Client: The target is CRISPR-associated endoribonuclease Cas2 from Thermotogaceae.

Target sequence: MSGTPGYLVSYDVSDDRRRRKVERIISERGVRIQYSCFYCPVDRRAILNLLIRLMKIIDKTKDSIIAVSLSKDWEKLTIGTLRNPVASRRNERRVI

Starting minibinder: SAEFLSFEELSEEERRRLRRKFPRAYALAVALYAIAKLSKDNSPEAKRKRKKLEELNERLDKAARAGDKKEQNKVIEEIINVALS

A model of the two together, with the target as the first chain:
């Protein structure tokens, strides 16, 4: 079997409270690799469930979210700043 | 709205729309594909290209956090050019 599926999740959420909640939920399944962009090493069912949860939080008239499936070889993208610096903190919740 | 796309299966119109609506996500996806394709290439050129893309991603991150739209657009264009060169 070639590599594990993964998804780039990007969002545009202007409200600070909604944005922090979106980020907390995405962080359960992925790691930040850029401002408002996470990588989620999960399968298609998990990413669709994630999107369903996020849709309950966002303001559909103001906010946008996208999940983009990447090729199976993307797992080799762990070099440098595209590495998962947040993964070492996966058990640490944000202080709210 | 929420969207679900497969980057490898994008039509030209879908690609243009993604670039227009989510330019940072588009640039990052292009960069990640370029880095993945370079993963087997240990040449100095491939290493330099990977490092350049990582540096540009950090620069884009800083510009986005600062709300600097002019810098963001400039870096996005450079990422795409480097990744596709």
């Amino acid at each position: 079997m070639s590599g594990t599926p993964g998804y780039l999740v990007s969002y545009d959420v202007s409200d600070d409270r909604r944005r922090r909640k979106v980020e907390r939920i995405i962080s359960e399944r992925g790691v930040r690799i850029q401002y408002s962009c996470f990588y989620c090493p999960v399968d298609r069912r998990a990413i669709l469930n994630l999107l369903i949860r996020l849709m309950k939080i966002i303001d559909k008239t103001k906010d946008s979210i996208i999940a983009v499936s990447l090729s199976k070889d993307w797992e080799k993208l762990t070099i440098g700043t595209l590495r998962n610096p947040v993964a070492s903190r996966r058990n640490e919740r944000r202080v709210i | 709205s929420a969207e679900f796309l497969s980057f490898e299966e994008l039509s030209e119109e879908e690609r243009r729309r993604l670039r227009r609506k989510f330019p940072r996500a588009y640039a990052l996806a292009v960069a990640l594909y370029a880095i993945a394709k370079l993963s087997k290439d240990n040449s100095p050129e491939a290493k330099r290209k990977r490092k350049k893309l990582e540096e540009l991603n950090e620069r884009l991150d800083k510009a986005a956090r600062a709300g600097d739209k002019k810098e963001q657009n400039k870096v996005i264009e450079e990422i795409i050019n480097v990744a596709l060169s």

Consultant: Every structure and binding outcome here is a computational prediction, not an assay result.

Client: Does combining L5V, L32I and Y33E in the binder favour binding or disfavour it?

Consultant: Neither, the predictions suggest. Binder Val5 keeps leucine's backbone hydrogen bonds to target Ala67 and Ser69. On the binder's second helix, Ile32 trades target Leu77 for Leu70 and Trp74, while Glu33 loses tyrosine's hydrogen bond to the target's Ser71 backbone. Gains and losses may cancel. The starting design remains the parent sequence.

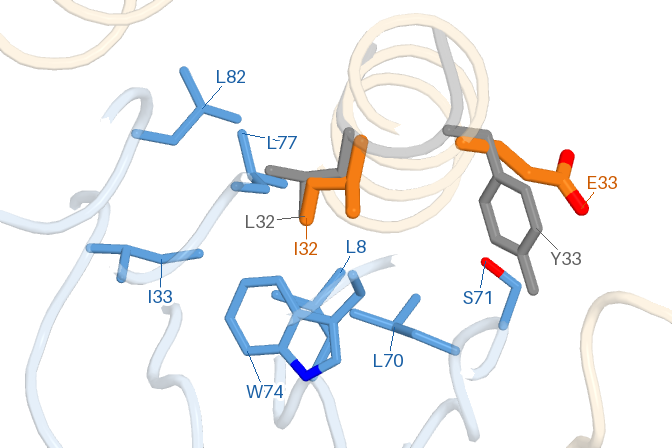
L32I and Y33E near target Leu70, Ser71, Trp74 and Leu77, with old side chains gray, new ones orange and target residues blue. Each close-up shows one of several predicted models, with close polar atoms joined by dashes; the text follows the consensus of the predictions, so the two can differ.

Client: Characterise the binding outcome of S39T.

Consultant: Predicted binding is essentially unchanged. Ser39, on the binder's second helix, only grazes target Lys76, and threonine finds no lasting partner, so there seems little to lose.

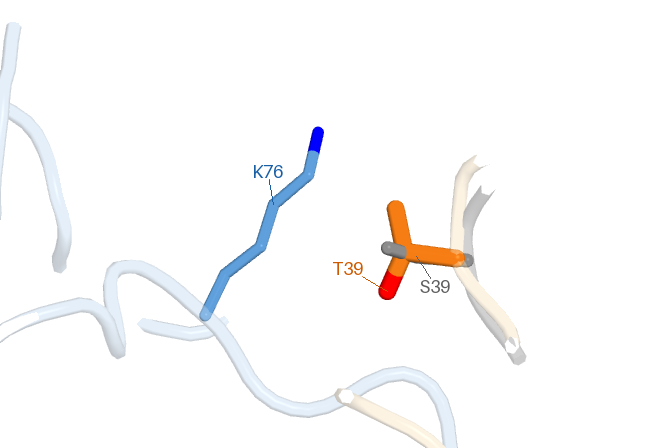
S39T beside target Lys76.

Client: If F7E and N57A go into the binder, is the complex more or less stable?

Consultant: Less stable, as modelled. The binder's loop residue Phe7 lies against target Val68 and bonds to the Ser69 backbone; glutamate does neither. On its third helix, Ala57 keeps a backbone bond to target Gln34 but lacks asparagine's hydrogen-bonding amide. The binder shifts and its strand partly unpairs. Either substitution could be responsible.

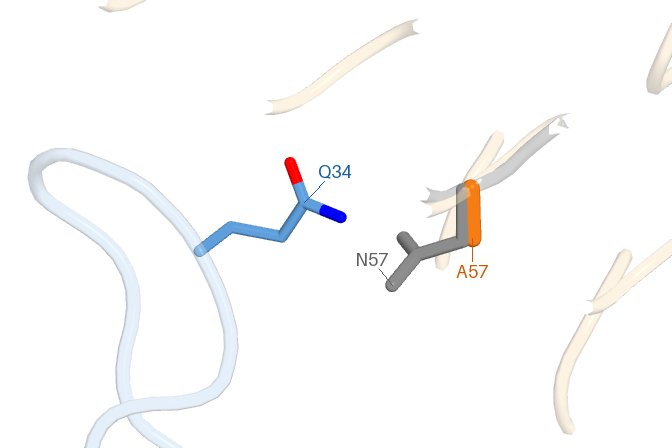
N57A near target Gln34, with the old binder overlaid on the new pose.

Client: Is the S39N mutant worth pursuing for binding?

Consultant: Not for binding, which is predicted to stay level. Like serine, the longer polar asparagine merely brushes target Lys76.

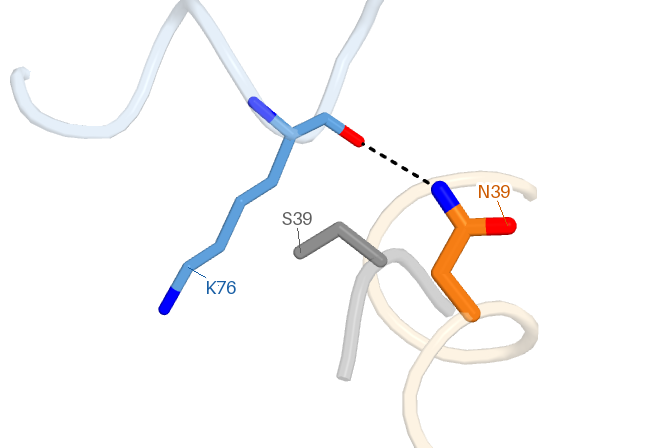
S39N beside target Lys76.

Client: Is A2M harmful or helpful to the complex?

Consultant: Neither; it is computed to be roughly neutral. Ala2, on the binder's strand, touches target Met55. Methionine also reaches target Leu51 and Ile65, but this extra hydrophobic contact brings no clear benefit.

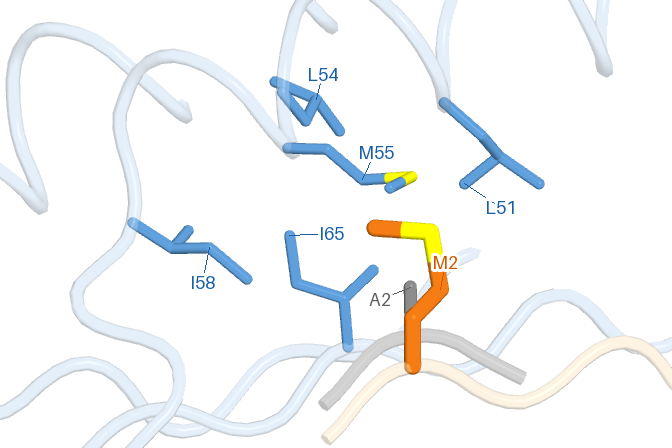
A2M among target Leu51, Met55 and Ile65.

Client: What outcome do you anticipate for F4L, F22Y and L32I together?

Consultant: An improvement in predicted binding, making this mutant the parent sequence. Binder Leu32 touches target Leu77 and Leu82, whereas Ile32 nestles among Leu8, Leu70, Trp74, Thr78 and Leu82, with a backbone hydrogen bond to Thr78. On the binder's strand, Leu4 retains target Tyr7, Ile47 and Leu48 and exchanges Arg44 for Ala67. In a binder loop, Tyr22 keeps target Ile66 but gives up Ser64 and Ile65. The aliphatic side chains may fit these largely nonpolar surfaces better, though no substitution can be credited alone.

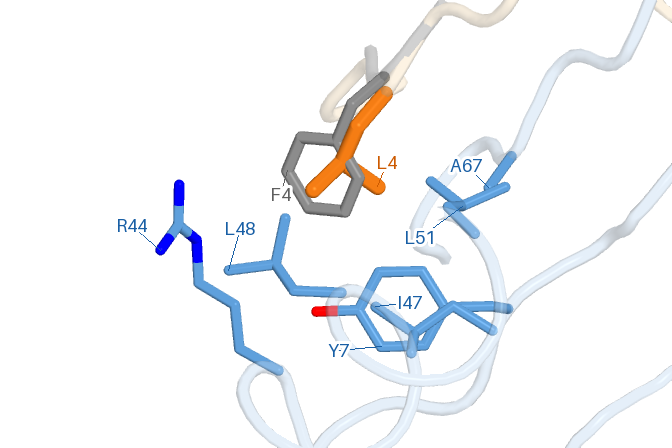
F4L among target Tyr7, Arg44, Ile47, Leu48 and Ala67.

Client: Does F7M favour binding or disfavour it?

Consultant: It strongly disfavours predicted binding. Methionine still meets target Val68 and adds Leu82, but the backbone bond to Ser69 disappears. The binder shifts, its Ser6 losing target Ser69 and its Ile32 losing target Thr78. Hydrophobicity alone seems insufficient; the rigid ring may hold this loop in place.

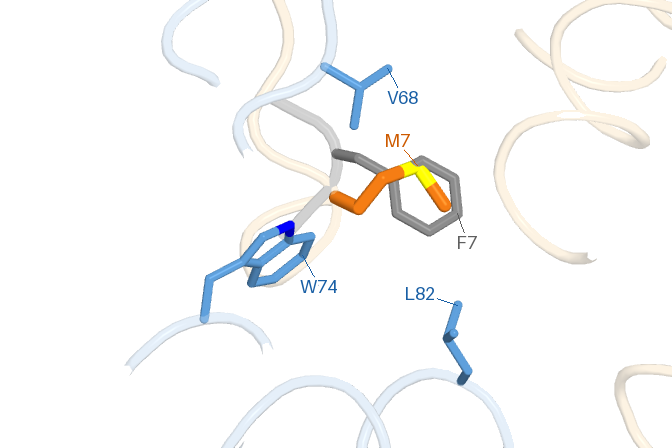
F7M near target Val68, Trp74 and Leu82, with the old binder overlaid on the new pose.

Client: Characterise the binding outcome of E3V, I32L and N57R.

Consultant: Impaired binding is predicted. Binder Val3 preserves the strand pairing and adds contact with target Ile66. However, binder Leu32 retains only target Leu70 from isoleucine's pocket, and binder Arg57 loses the side-chain hydrogen bond to target Gln34. The binder also moves. Those losses are plausible causes, but their effects cannot be separated.

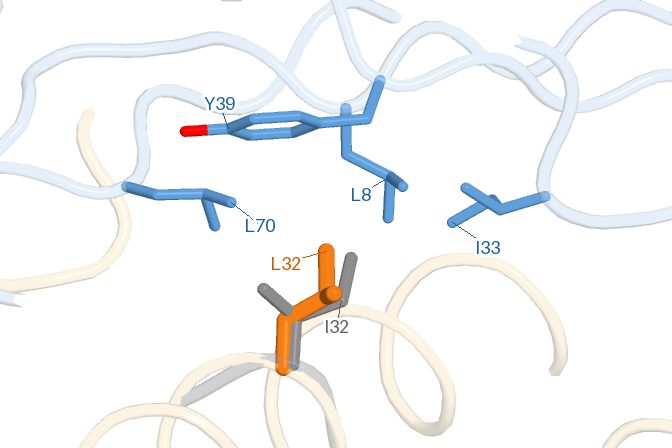
I32L near target Leu8, Ile33, Tyr39 and Leu70, with the old binder overlaid on the new pose.

Client: With D61S, is the complex more or less stable?

Consultant: About equally stable, by prediction. On the binder's third helix, serine preserves aspartate's contact with target Gln34 and its hydrogen bond to the Tyr35 backbone, although a backbone bond to Gln34 goes. A small polar group apparently suffices without the charge.

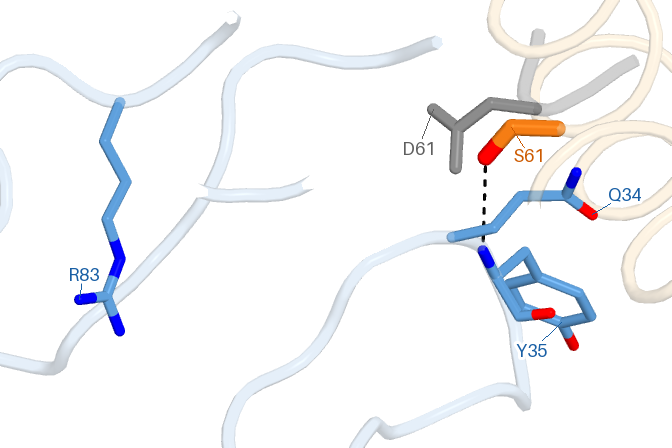
D61S beside target Gln34, Tyr35 and Arg83.

Client: Is the S6D mutant worth pursuing?

Consultant: Yes, it is expected to bind better and becomes the parent sequence. At this position on the binder's strand, both serine and aspartate hydrogen-bond to target Ser69. A carboxylate may be the stronger acceptor, but the contacts themselves do not explain the gain.

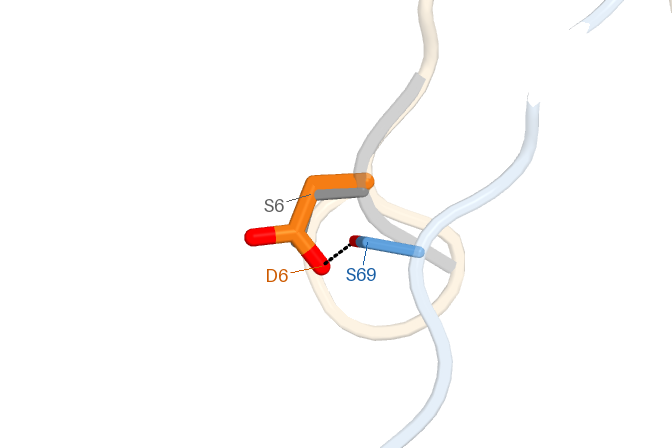
S6D beside target Ser69.

Client: Is A2V harmful or helpful to the complex?

Consultant: Helpful, as modelled, and it is carried forward. Valine keeps alanine's contact with target Met55 and adds Leu51 on the same helix. Methionine reaches these too without benefit, albeit in an earlier parent sequence, so the advantage may lie in valine's compact, beta-branched shape, which suits a strand.

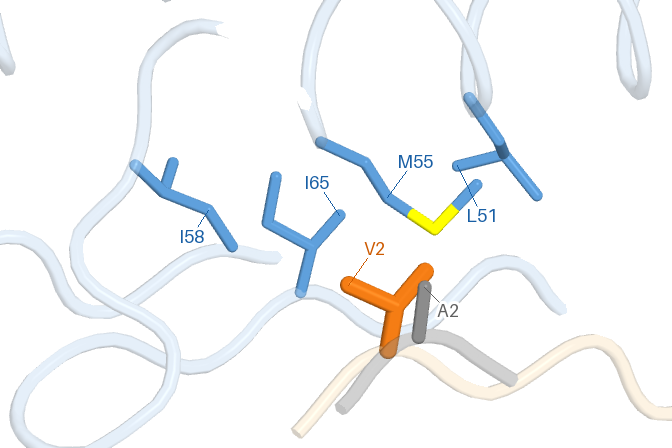
A2V near target Leu51 and Met55.

Client: What do you anticipate from A36M with K69Y?

Consultant: A decline in predicted binding. Met36, on the binder's second helix, touches target Trp74 just as alanine does. Position 69, on its fourth helix, has no stable target contact as lysine or tyrosine. The contacts leave this decline unexplained.

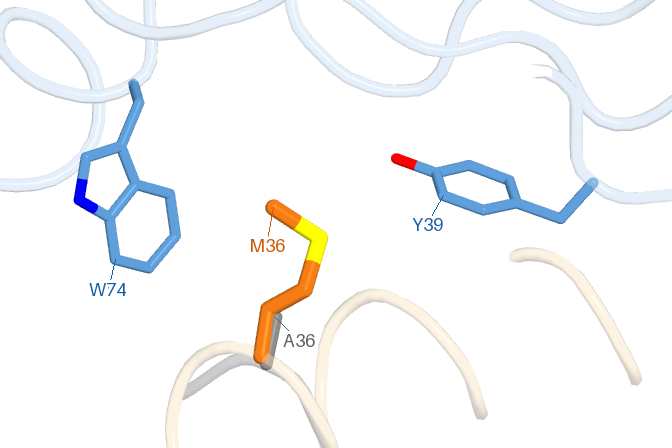
A36M near target Tyr39 and Trp74, with the old binder overlaid on the new pose.

Client: Does E3R favour binding or disfavour it?

Consultant: It disfavours binding in the predictions. Binder Arg3 makes the same backbone bonds to target Ile65 and Ala67 as glutamate, so strand pairing does not account for it. Reversing the charge may be unfavourable, though no specific repulsion appears.

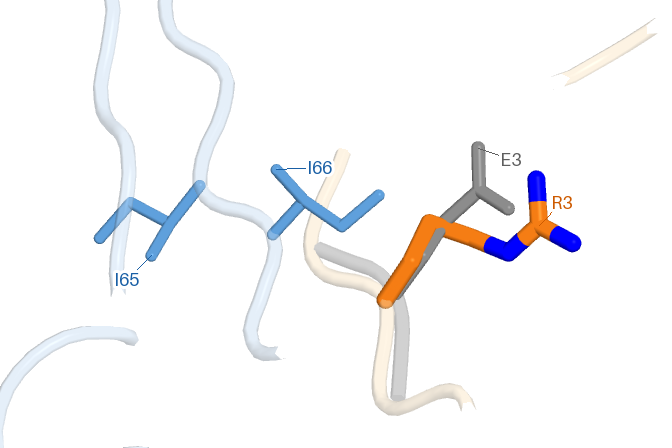
E3R beside target Ile65 and Ile66.

Client: Characterise the binding outcome of A25E.

Consultant: Computed binding is about the same. Ala25, on the binder's second helix, scarcely reaches target Leu8, Ser10 and Ile66. Glutamate hydrogen-bonds to that Ser10, and binder Arg24 joins it. Meanwhile, binder Leu4, Leu5 and Leu28 lose target Ile47, Ile66 and Cys37 respectively, so lost packing may offset the polar gains.

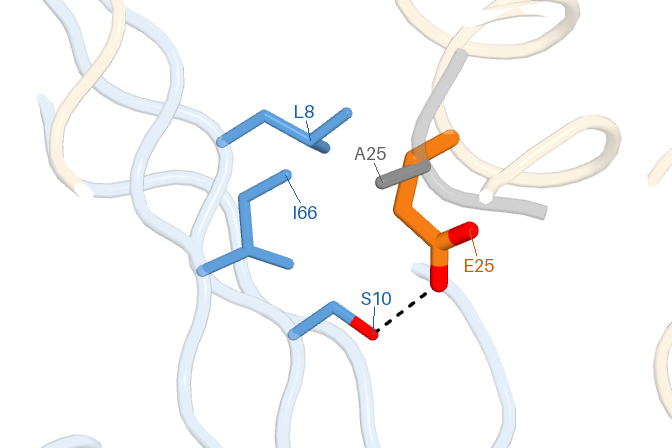
A25E near target Leu8, Ser10 and Ile66.

Client: If S39D goes in, is the complex more or less stable?

Consultant: About equally stable, as computed. A glancing contact with target Leu77 becomes one with Thr78, and binder Ile32 loses target Trp74. Like threonine and asparagine here, aspartate seems too peripheral to matter.

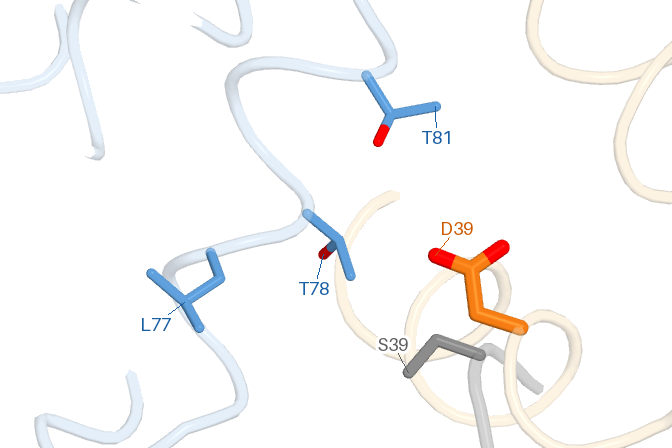
S39D near target Leu77, Thr78 and Thr81.

Client: Is the mutant with E3D and L5V worth pursuing?

Consultant: Yes, it is predicted to bind better, and both substitutions enter the parent sequence. The binder's strand keeps its backbone bonds to target Ile65, Ala67 and Ser69, while its Val5 touches target Val68 as well as Ile66. Binder Ile35 gains target Thr81, and binder Leu4 loses target Ile47. Valine's strand preference may help, but L5V also occurs in an earlier neutral combination, so Asp3 or the surrounding sequence may matter too.

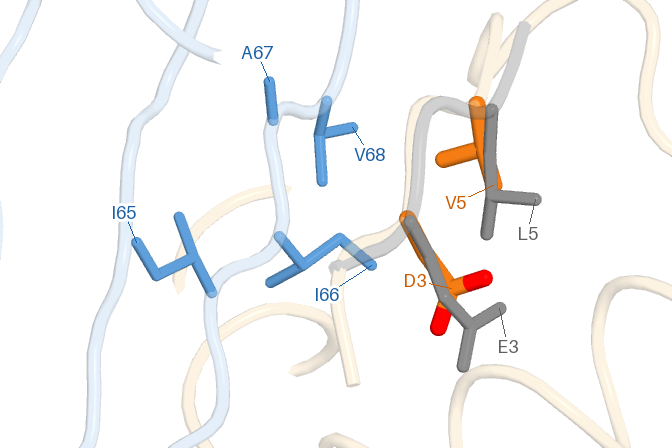
L5V and E3D alongside target Ile65, Ile66, Ala67 and Val68.

Client: Is L18F harmful or helpful?

Consultant: Neither; the prediction is roughly neutral. Leu18, on the binder's first helix, rests against target Ile66, and phenylalanine extends to Val68. Binder Val5 and Phe7 already contact that valine, perhaps leaving little to gain.

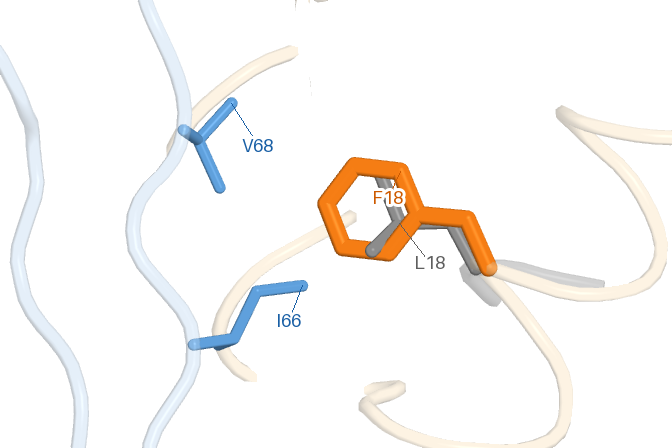
L18F beside target Ile66 and Val68.

Client: What outcome do you anticipate for A36V?

Consultant: Essentially no change in modelled binding. Binder Ala36 touches target Leu77, whereas valine meets Asp73, a less natural partner for a nonpolar group. Elsewhere, binder Leu4 regains target Ile47 while binder Leu60 loses target Gln34, so the changes may balance.

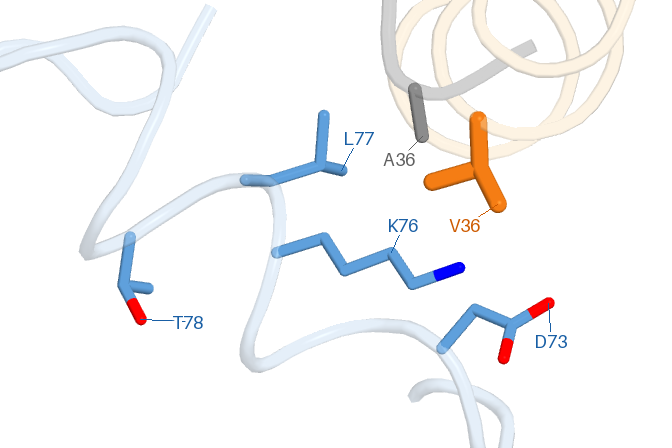
A36V near target Asp73 and Leu77.

Client: Which design comes out best overall?

Consultant: The one carrying A2V, E3D, F4L, L5V, S6D, F22Y and L32I. Its predicted binding is far better than the starting design's, and its interface is modelled with confidence.

Final sequence: SVDLVDFEELSEEERRRLRRKYPRAYALAVAIYAIAKLSKDNSPEAKRKRKKLEELNERLDKAARAGDKKEQNKVIEEIINVALS

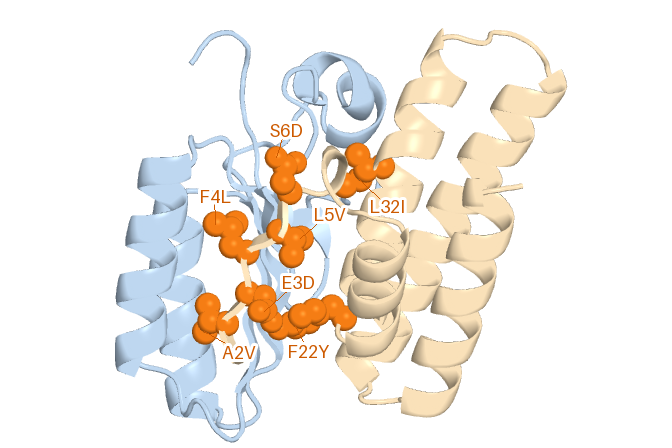
The whole final complex, with the target pale blue, the binder pale orange and side chains that differ from the start as orange spheres.

Client: What does this target want from a binder?

Consultant: The predictions favour a binder strand whose residues 1, 3 and 5, followed by loop residue 7, pair with the target's backbone from Asp63 to Ser69. Aliphatic side chains suit this strand: binder Val2 against target Leu51 and Met55, binder Leu4 against target Tyr7 and Leu48, and binder Val5 against target Ile66 and Val68. The binder also does well with an acidic residue at 3, aspartate at 6 and phenylalanine at 7.

On the helices, the favoured design places binder Ile32 against target Leu70, Trp74 and Thr78, and uses polar binder residues at 57 and 61 to hydrogen-bond with target Gln34 and Tyr35.

The predictions argue against replacing binder Phe7 or putting arginine at 3. Less certainly, because the substitutions come in groups, they discourage replacing binder Asn57, returning to Leu32, or pairing Met36 with Tyr69. Polar swaps at binder position 39 offer little, as do the larger Met2, Phe18 and Glu25, which suggests that fit matters more here than added contact.